The target is a HEAT repeat-containing protein from Sphingomonadales.

Target sequence: MASVKFKLVIEVDGAECFNEELGSECVSGLTGRLQDIEENKDLFGYLAQCASSEVRTDIAYKDNLNEETVELLSQDASIEVRRRLCGQTPFREWASTELLLEYIGADIECAKTIAGSVGDYNNADANKVAIELCKHSDPDVRNALAGSWGAPKKFVKQLLSDPDASVRASAKRTLD

Starting minibinder sequence: MDDKYSVTEEFYDFDDDDFDEVLQEAFERTMELQEEYNGKKKIYSVIFNNKDGIKLKLIMETEN

Structure prediction before any mutation:
């Protein structure tokens, strides 16, 4: 599969007023503004192969991704792509328990995202994932789990005794 | 005008009422051009012109 780059040029009355490679620091959100509709699933799959990680990150934000695109982005070399993807609906509907555990072990930001909505990962065992989240060394991850309305309640109850005061407070609020 | 490494297609019916729709059309058309040329060009470009002097070019460059 070939990598592609996109450049956008805008001229007004023959004068160039915009000339940027998509995904450059100056081209914020252009690919992110593409319409998120079912008809664009193939286009998103094409753009998910773009050499620019900024473009791939924009595509990871879309809701209308086919399974092949989600799978491709889930193994992306860029942690920023994976961070963006792991909280989005297509990933949450597709990701297995084992993949979520891998994400949790690999990156604190992904772990916090997964913890905050653990009950919304519909192809995974929320109990197995929550067990590992409760053991996480970073209190911000445990705090995200403690504040998660969809988390299995027994784990939120365990966090009432967490050594971190913010985690305990979040667990109390969620259970009230 | 085409050459050995590039193809460009120009349109004069560009409407500026929705930038995102025009950009989507541009992405789709560069993808279609690549298919029409069986992937044999290095650069595929589309240009949309409107009546107010605005020209939008999307340039797709392939690697390999």
């Amino acid at each position: 599969m070939a990598s592609v780059k996109f450049k956008l040029v805008i001229e007004v009355d023959g004068a160039e007023c915009f000339n940027e490679e998509l995904g450059s620091e100056c081209v914020s959100g252009l690919t992110g503004r593409l319409q998120d509709i079912e008809e664009n699933k193939d286009l998103f799959g094409y753009l998910a192969q773009c050499a620019s990680s900024e473009v791939r990150t924009d595509i990871a934000y879309k809701d209308n991704l086919n399974e092949e695109t989600v799978e491709l982005l889930s193994q992306d070399a860029s942690i920023e792509v994976r961070r963006r993807l792991c909280g989005q609906t297509p990933f949450r509907e597709w990701a297995s328990t084992e993949l979520l555990l891998e994400y949790i072990g690999a990156d604190i930001e992904c772990a916090k995202t997964i913890a905050g909505s653990v009950g919304d990962y519909n192809n995974a065992d929320a109990n197995k994932v929550a067990i590992e989240l409760c053991k996480h060394s970073d209190p911000d991850v445990r705090n995200a789990l403690a504040g998660s309305w969809g988390a299995p309640k027994k784990f939120v109850k365990q966090l009432l005794s967490d050594p971190d005061a913010s985690v305990r407070a979040s667990a109390k609020r969620t259970l009230d | 005008m085409d050459d050995k490494y590039s193809v460009t297609e120009e349109f004069y019916d560009f409407d500026d009422d929705d930038f995102d729709e025009v950009l989507q059309e541009a992405f789709e058309r560069t993808m279609e051009l690549q298919e029409e040329y069986n992937g044999k060009k290095k650069i595929y470009s589309v240009i949309f012109n409107n009546k107010d002097g605005i020209k939008l070019k999307l340039i797709m460059e392939t690697e390999n």

All structures here are predictions, and every effect on binding is computed from them rather than measured.

Problem: The starting design is the first template, the design to which changes are made. Its Leu58, on the third strand, rests against target Phe6. What does Leu58Tyr do?

Solution: The change is predicted to be very harmful, and Leu58 stays. The variant cannot be placed reliably on the target, so its contacts are unknown. A larger ring with a polar hydroxyl may fit poorly in this nonpolar spot.

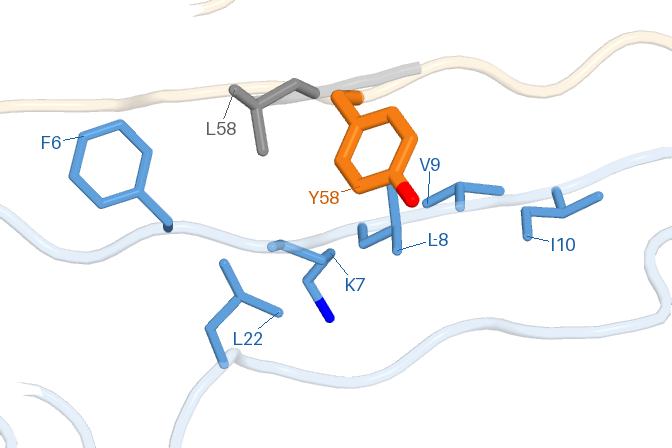
Leu58Tyr is overlaid on the template's pose, with the old side chain gray, the new one orange, and target residues including Phe6, Leu8 and Leu22 blue. Each close-up shows one of several predicted models, with close polar atoms joined by dashes; the text goes by what most predictions agree on, which may be fewer bonds.

Problem: Asp20, on the binder's helix, lies against target Arg33 and forms a salt bridge with it. How does Asp20Tyr fare?

Solution: The predicted effect is neutral, and the template is unchanged. Tyr20 touches target Leu30 and Arg33 and hydrogen-bonds to the arginine, which may roughly repay the lost charge pair.

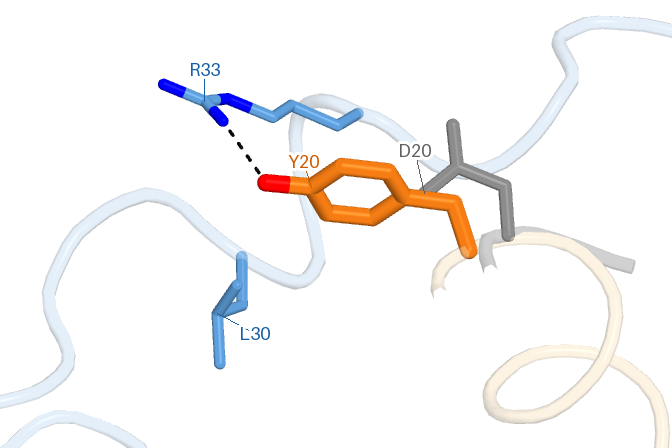
Asp20Tyr is shown with target Leu30 and Arg33.

Problem: This trial combines Asp20Gln, at the same salt bridge, with Ile59Trp on the third strand. Ile59 touches target Lys7, and their backbones are hydrogen-bonded. What happens?

Solution: The pair is inferior by the score and is dropped. With no dependable model of the complex, neither the lost charge nor the bulky tryptophan can be singled out.

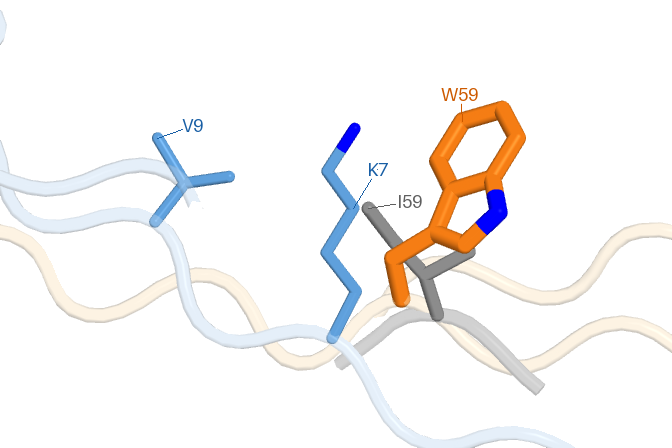
Ile59Trp is shown with target Lys7 and Val9.

Problem: Gln24, on the binder's helix, hydrogen-bonds to target Asn40. What follows from Gln24Leu?

Solution: It is computed to be favorable, and Leu24 joins the template. The leucine meets target Leu30, Arg33 and Leu34, suggesting that covering this largely nonpolar patch is worth more than the hydrogen bond. Nearby contacts shift too: binder Glu21 gains a salt bridge to target Arg33 as Asp20 stops leaning on it, while binder Phe27 and Glu28 reach target Val27 and Leu34, respectively.

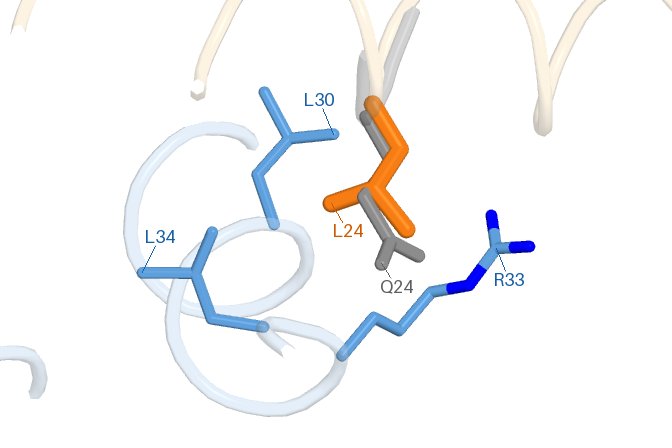
Gln24Leu is shown with target Leu30, Arg33 and Leu34, the old binder overlaid on the new pose.

Problem: In this template, helix residue Met31 touches target Leu47, and strand residue Met60 touches target Val4 and Phe6. How do Met31Leu and Met60Leu fare together?

Solution: The variant is far superior by the score and becomes the template. Leu31 nestles among target Phe6, Leu43, Tyr46 and Leu47, Leu60 meets Phe6 and Tyr46, and binder Phe27 adds target Thr31. Leucine, branched and less flexible than methionine, may fill this hydrophobic region more snugly, though the credit belongs to the pair.

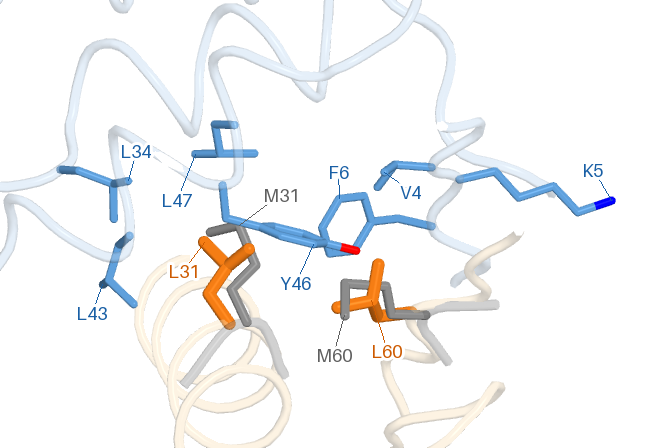
Met31Leu and Met60Leu are shown among target residues including Val4, Phe6, Leu43, Tyr46 and Leu47.

Problem: Leu31Val alters the binder residue in that cluster, while Ile54Arg replaces a third-strand residue that only grazes target Ile10, Glu11 and Val12. What is their joint effect?

Solution: The predicted effect is strongly negative, and neither is kept. Val31 retains target Phe6, Leu43 and Leu47 but loses Tyr46, Arg54 remains peripheral, and binder Leu60 picks up target Val4. Valine's shorter reach and weaker preference for helices could be responsible, but the arginine may contribute.

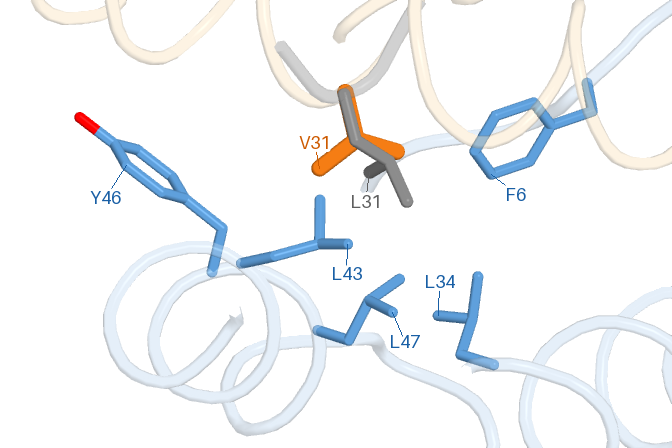
Leu31Val is shown with target Phe6, Leu34, Leu43, Tyr46 and Leu47.

Problem: Glu21, on the binder's helix, forms a salt bridge with target Arg33. What does Glu21Tyr do?

Solution: It is predicted to be harmless but brings no gain, so Glu21 stays. Tyr21 hardly reaches the arginine, which suggests that the salt bridge contributes little.

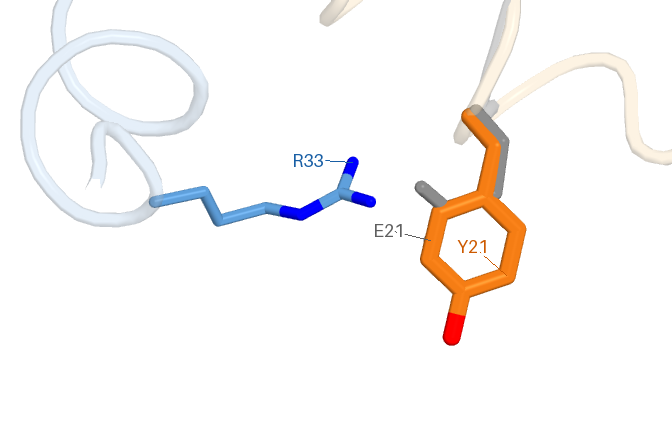
Glu21Tyr is shown with target Arg33.

Problem: Farther along the binder's helix, Glu35 sits against target Asp42, which is also negatively charged. How does Glu35Ile fare?

Solution: The change is predicted to be helpful and enters the template. Ile35 still touches Asp42, so the likely benefit is contact without charge repulsion. Elsewhere, binder Leu60 gains target Val4, and binder Phe27 loses target Leu47.

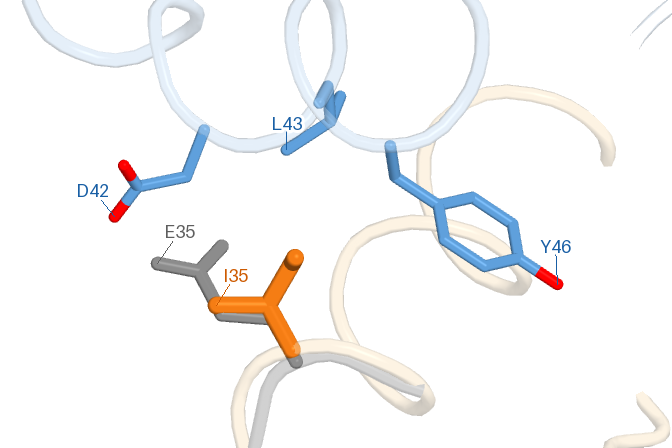
Glu35Ile is shown with target Asp42, Leu43 and Tyr46.

Problem: Binder Ile54 lightly brushes target Ile10, Glu11 and Val12. What comes of shortening it with Ile54Val?

Solution: The two designs are about level by the score, and the template stands. Val54 skims the same residues, so the missing methyl group probably does little at the interface.

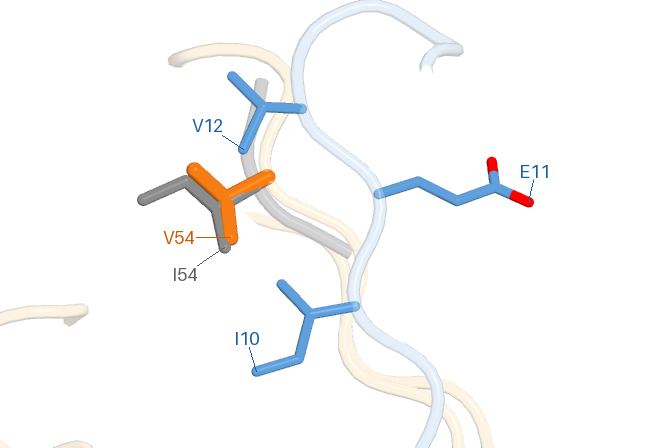
Ile54Val is shown with target Ile10, Glu11 and Val12.

Problem: Gln34, on the binder's helix, leans on target Tyr46, whereas Ile43, on its second strand, has no consistent target contact. What do Gln34Val and Ile43Lys do together?

Solution: They are computed to be highly unfavorable and are discarded. No trustworthy arrangement of the complex emerges. Valine might weaken the helix, or lysine might disturb the binder's own packing, but this trial cannot separate them.

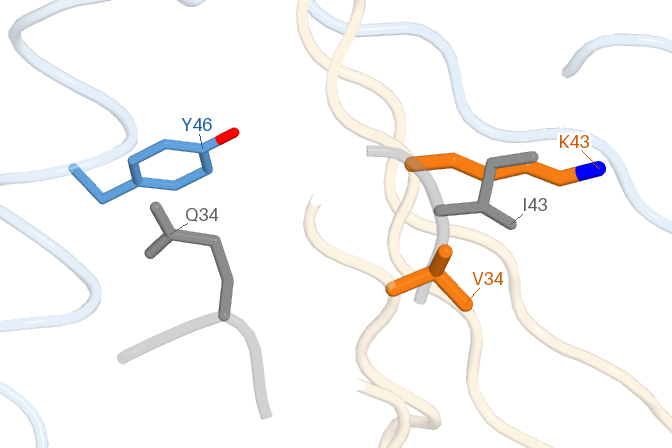
Gln34Val and Ile43Lys are overlaid on the template's pose, with target Tyr46 drawn.

Problem: Gly39 lies in a binder loop and makes no lasting contact with the target. What is the effect of Gly39Asp?

Solution: The variant is far inferior by the score, so glycine stays. Its placement is uncertain, and contacts do not explain the loss. Glycine allows backbone angles that other residues resist, and the loop may need that freedom.

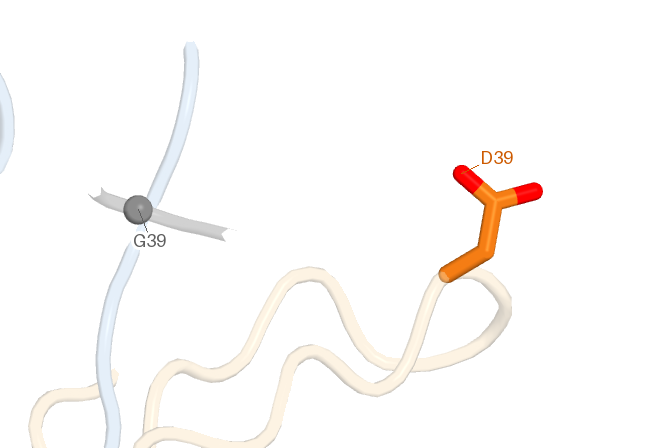
Gly39Asp is overlaid on the template's pose, with no target residue near enough to draw.

Problem: Ile54Val returns at the fringe of the interface, now with Lys57Glu. Binder Lys57 shares a backbone hydrogen bond with target Val9. How does the pair fare?

Solution: The computed effect is negligible, and neither change is adopted. Glu57 preserves the backbone bond, which presumably depends little on side-chain charge, and Val54 keeps its faint contacts. Binder Lys55 loses its salt bridge to target Glu11 at no evident net cost.

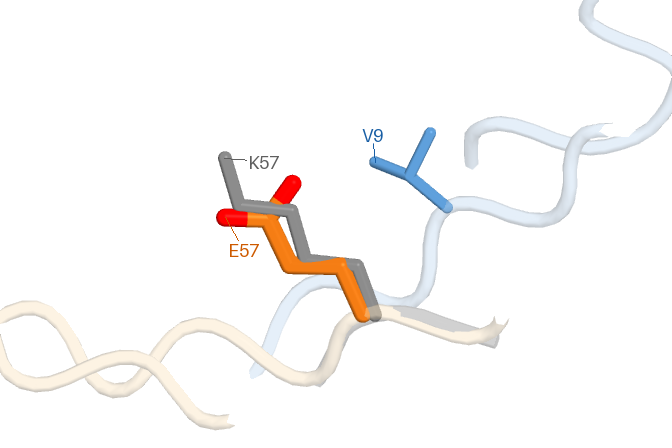
Lys57Glu is shown with target Val9.

Problem: Binder Leu31 contacts target Phe6, Leu43, Tyr46 and Leu47. What happens with the aromatic replacement Leu31Phe?

Solution: This is predicted to be severely harmful, and leucine remains. The complex cannot be modelled with confidence. Both side chains are hydrophobic, so the likely difficulty is fitting a larger, rigid ring into a space that suits leucine.

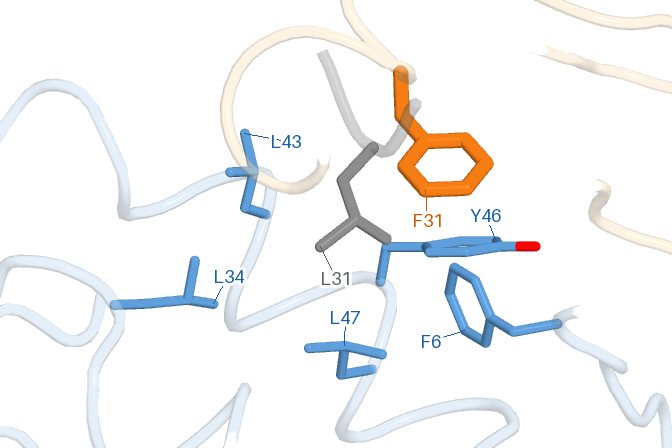
Leu31Phe is overlaid on the template's pose among target Phe6, Leu34, Leu43, Tyr46 and Leu47.

Problem: Lys55, on the binder's third strand, engages target Glu11 through packing, a salt bridge and a backbone hydrogen bond. What does Lys55Tyr do?

Solution: Its predicted effect is sharply negative, so Lys55 is retained. Tyr55 keeps only the backbone bond. Since the salt bridge vanishes harmlessly in the trial with Lys57Glu, lost packing or a poorly accommodated ring may matter more than that bridge alone.

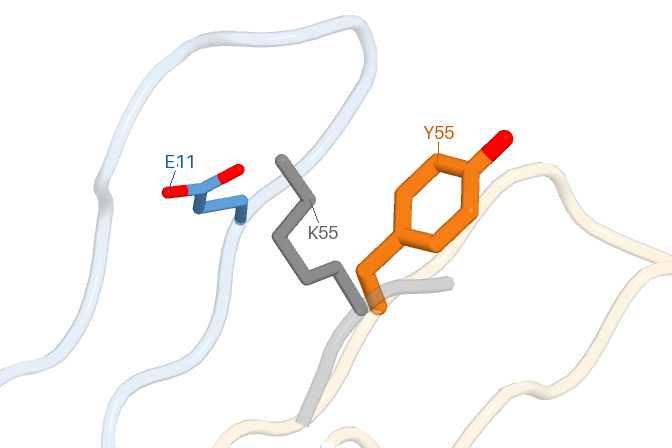
Lys55Tyr is shown with target Glu11.

Problem: Thr30, on the binder's helix, only just reaches target Phe6. How does the longer side chain of Thr30Gln fare?

Solution: It is computed to be unfavorable and is not kept. Gln30 now rests on Phe6, and binder Phe27 regains target Leu47, so the contacts do not account for the result. One possibility is the cost of drawing a polar amide out of water and against a nonpolar ring.

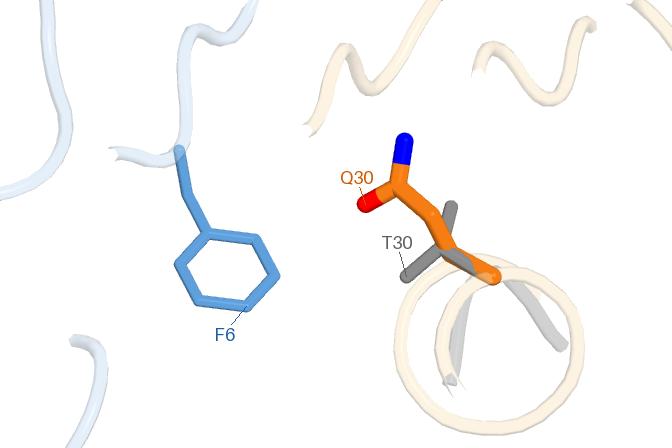
Thr30Gln is shown with target Phe6.

Problem: Binder Gln34 lies against target Tyr46. What follows from Gln34Ala?

Solution: By the score the variant is inferior, and Gln34 stays. Ala34 still touches Tyr46, and binder Phe27 again reaches target Leu47. Alanine suits helices well, so the loss more likely reflects thinner coverage of the tyrosine ring.

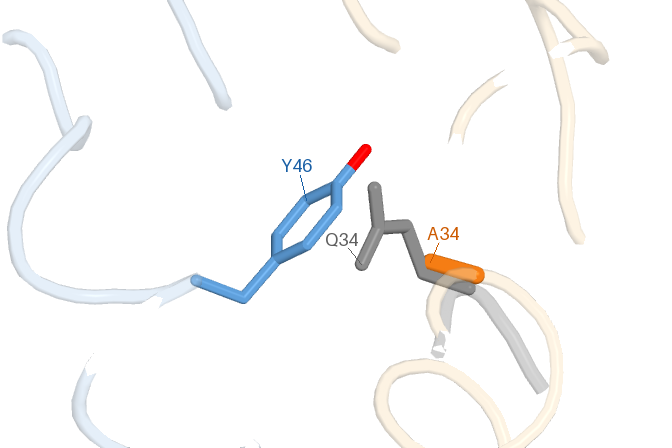
Gln34Ala is shown with target Tyr46.

Problem: Glu63, in the binder's terminal loop, makes only glancing contact with target Ser3 in this template. What does Glu63His do?

Solution: It is predicted to be harmless, with no clear benefit, and the template holds. His63 makes a backbone hydrogen bond with Ser3 and touches target Lys5. Contacts so near the chain's end may be too mobile to add much.

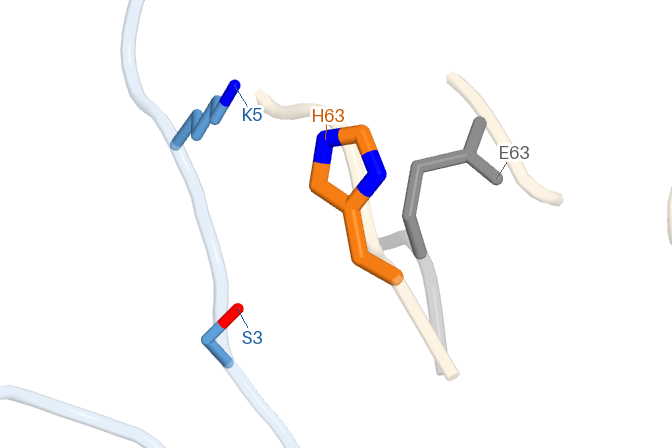
Glu63His is shown with target Ser3 and Lys5.

Problem: Glu61, on the binder's third strand, lies alongside target Lys5 and pairs with its backbone. How does Glu61Asp fare?

Solution: The predicted effect is neutral, and Glu61 stays. The shorter Asp61 gives up the packing but keeps the backbone hydrogen bond, probably the more important interaction here.

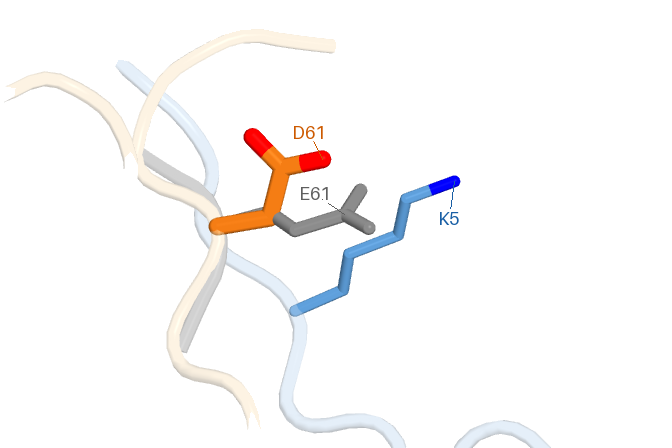
Glu61Asp is shown with target Lys5.

The best design overall carries Gln24Leu, Met31Leu, Glu35Ile and Met60Leu. It is far superior to the start by the score, and its interface is predicted with confidence.

Final sequence: MDDKYSVTEEFYDFDDDDFDEVLLEAFERTLELQIEYNGKKKIYSVIFNNKDGIKLKLILETEN

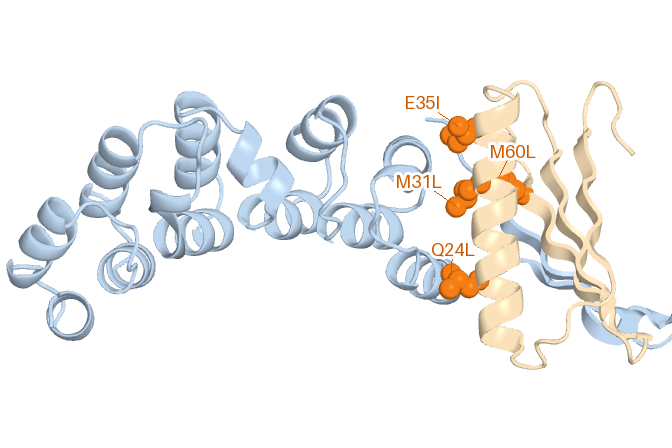
The final complex shows the target in pale blue and the binder in pale orange, with side chains that differ from the start as orange spheres.

The predictions favor a binder that pairs a strand with the target's strand and lays a helix across the adjoining hydrophobic surface. Binder residues 53, 55, 57, 59 and 61 make backbone hydrogen bonds to target Asp13, Glu11, Val9, Lys7 and Lys5. Between them, binder Leu56, Leu58 and Leu60 cover target Leu8, Phe6 and Val4, while Lys55 lies against Glu11.

On the helix, the favored design sets Leu23, Leu24 and Phe27 around target Leu30, with Phe27 also reaching Phe6, and fits Leu31 among target Phe6, Leu43, Tyr46 and Leu47. Position 34 is predicted to do better with glutamine than alanine against Tyr46, and position 35 with isoleucine than an acid beside target Asp42.

The predictions argue against the aromatic replacements tried at binder positions 31, 55 and 58, against glutamine at 30, and against aspartate in place of loop Gly39, even though it lies away from the target. Positions 20, 21, 54, 57, 61 and 63 each tolerate at least one replacement, but with no computed gain.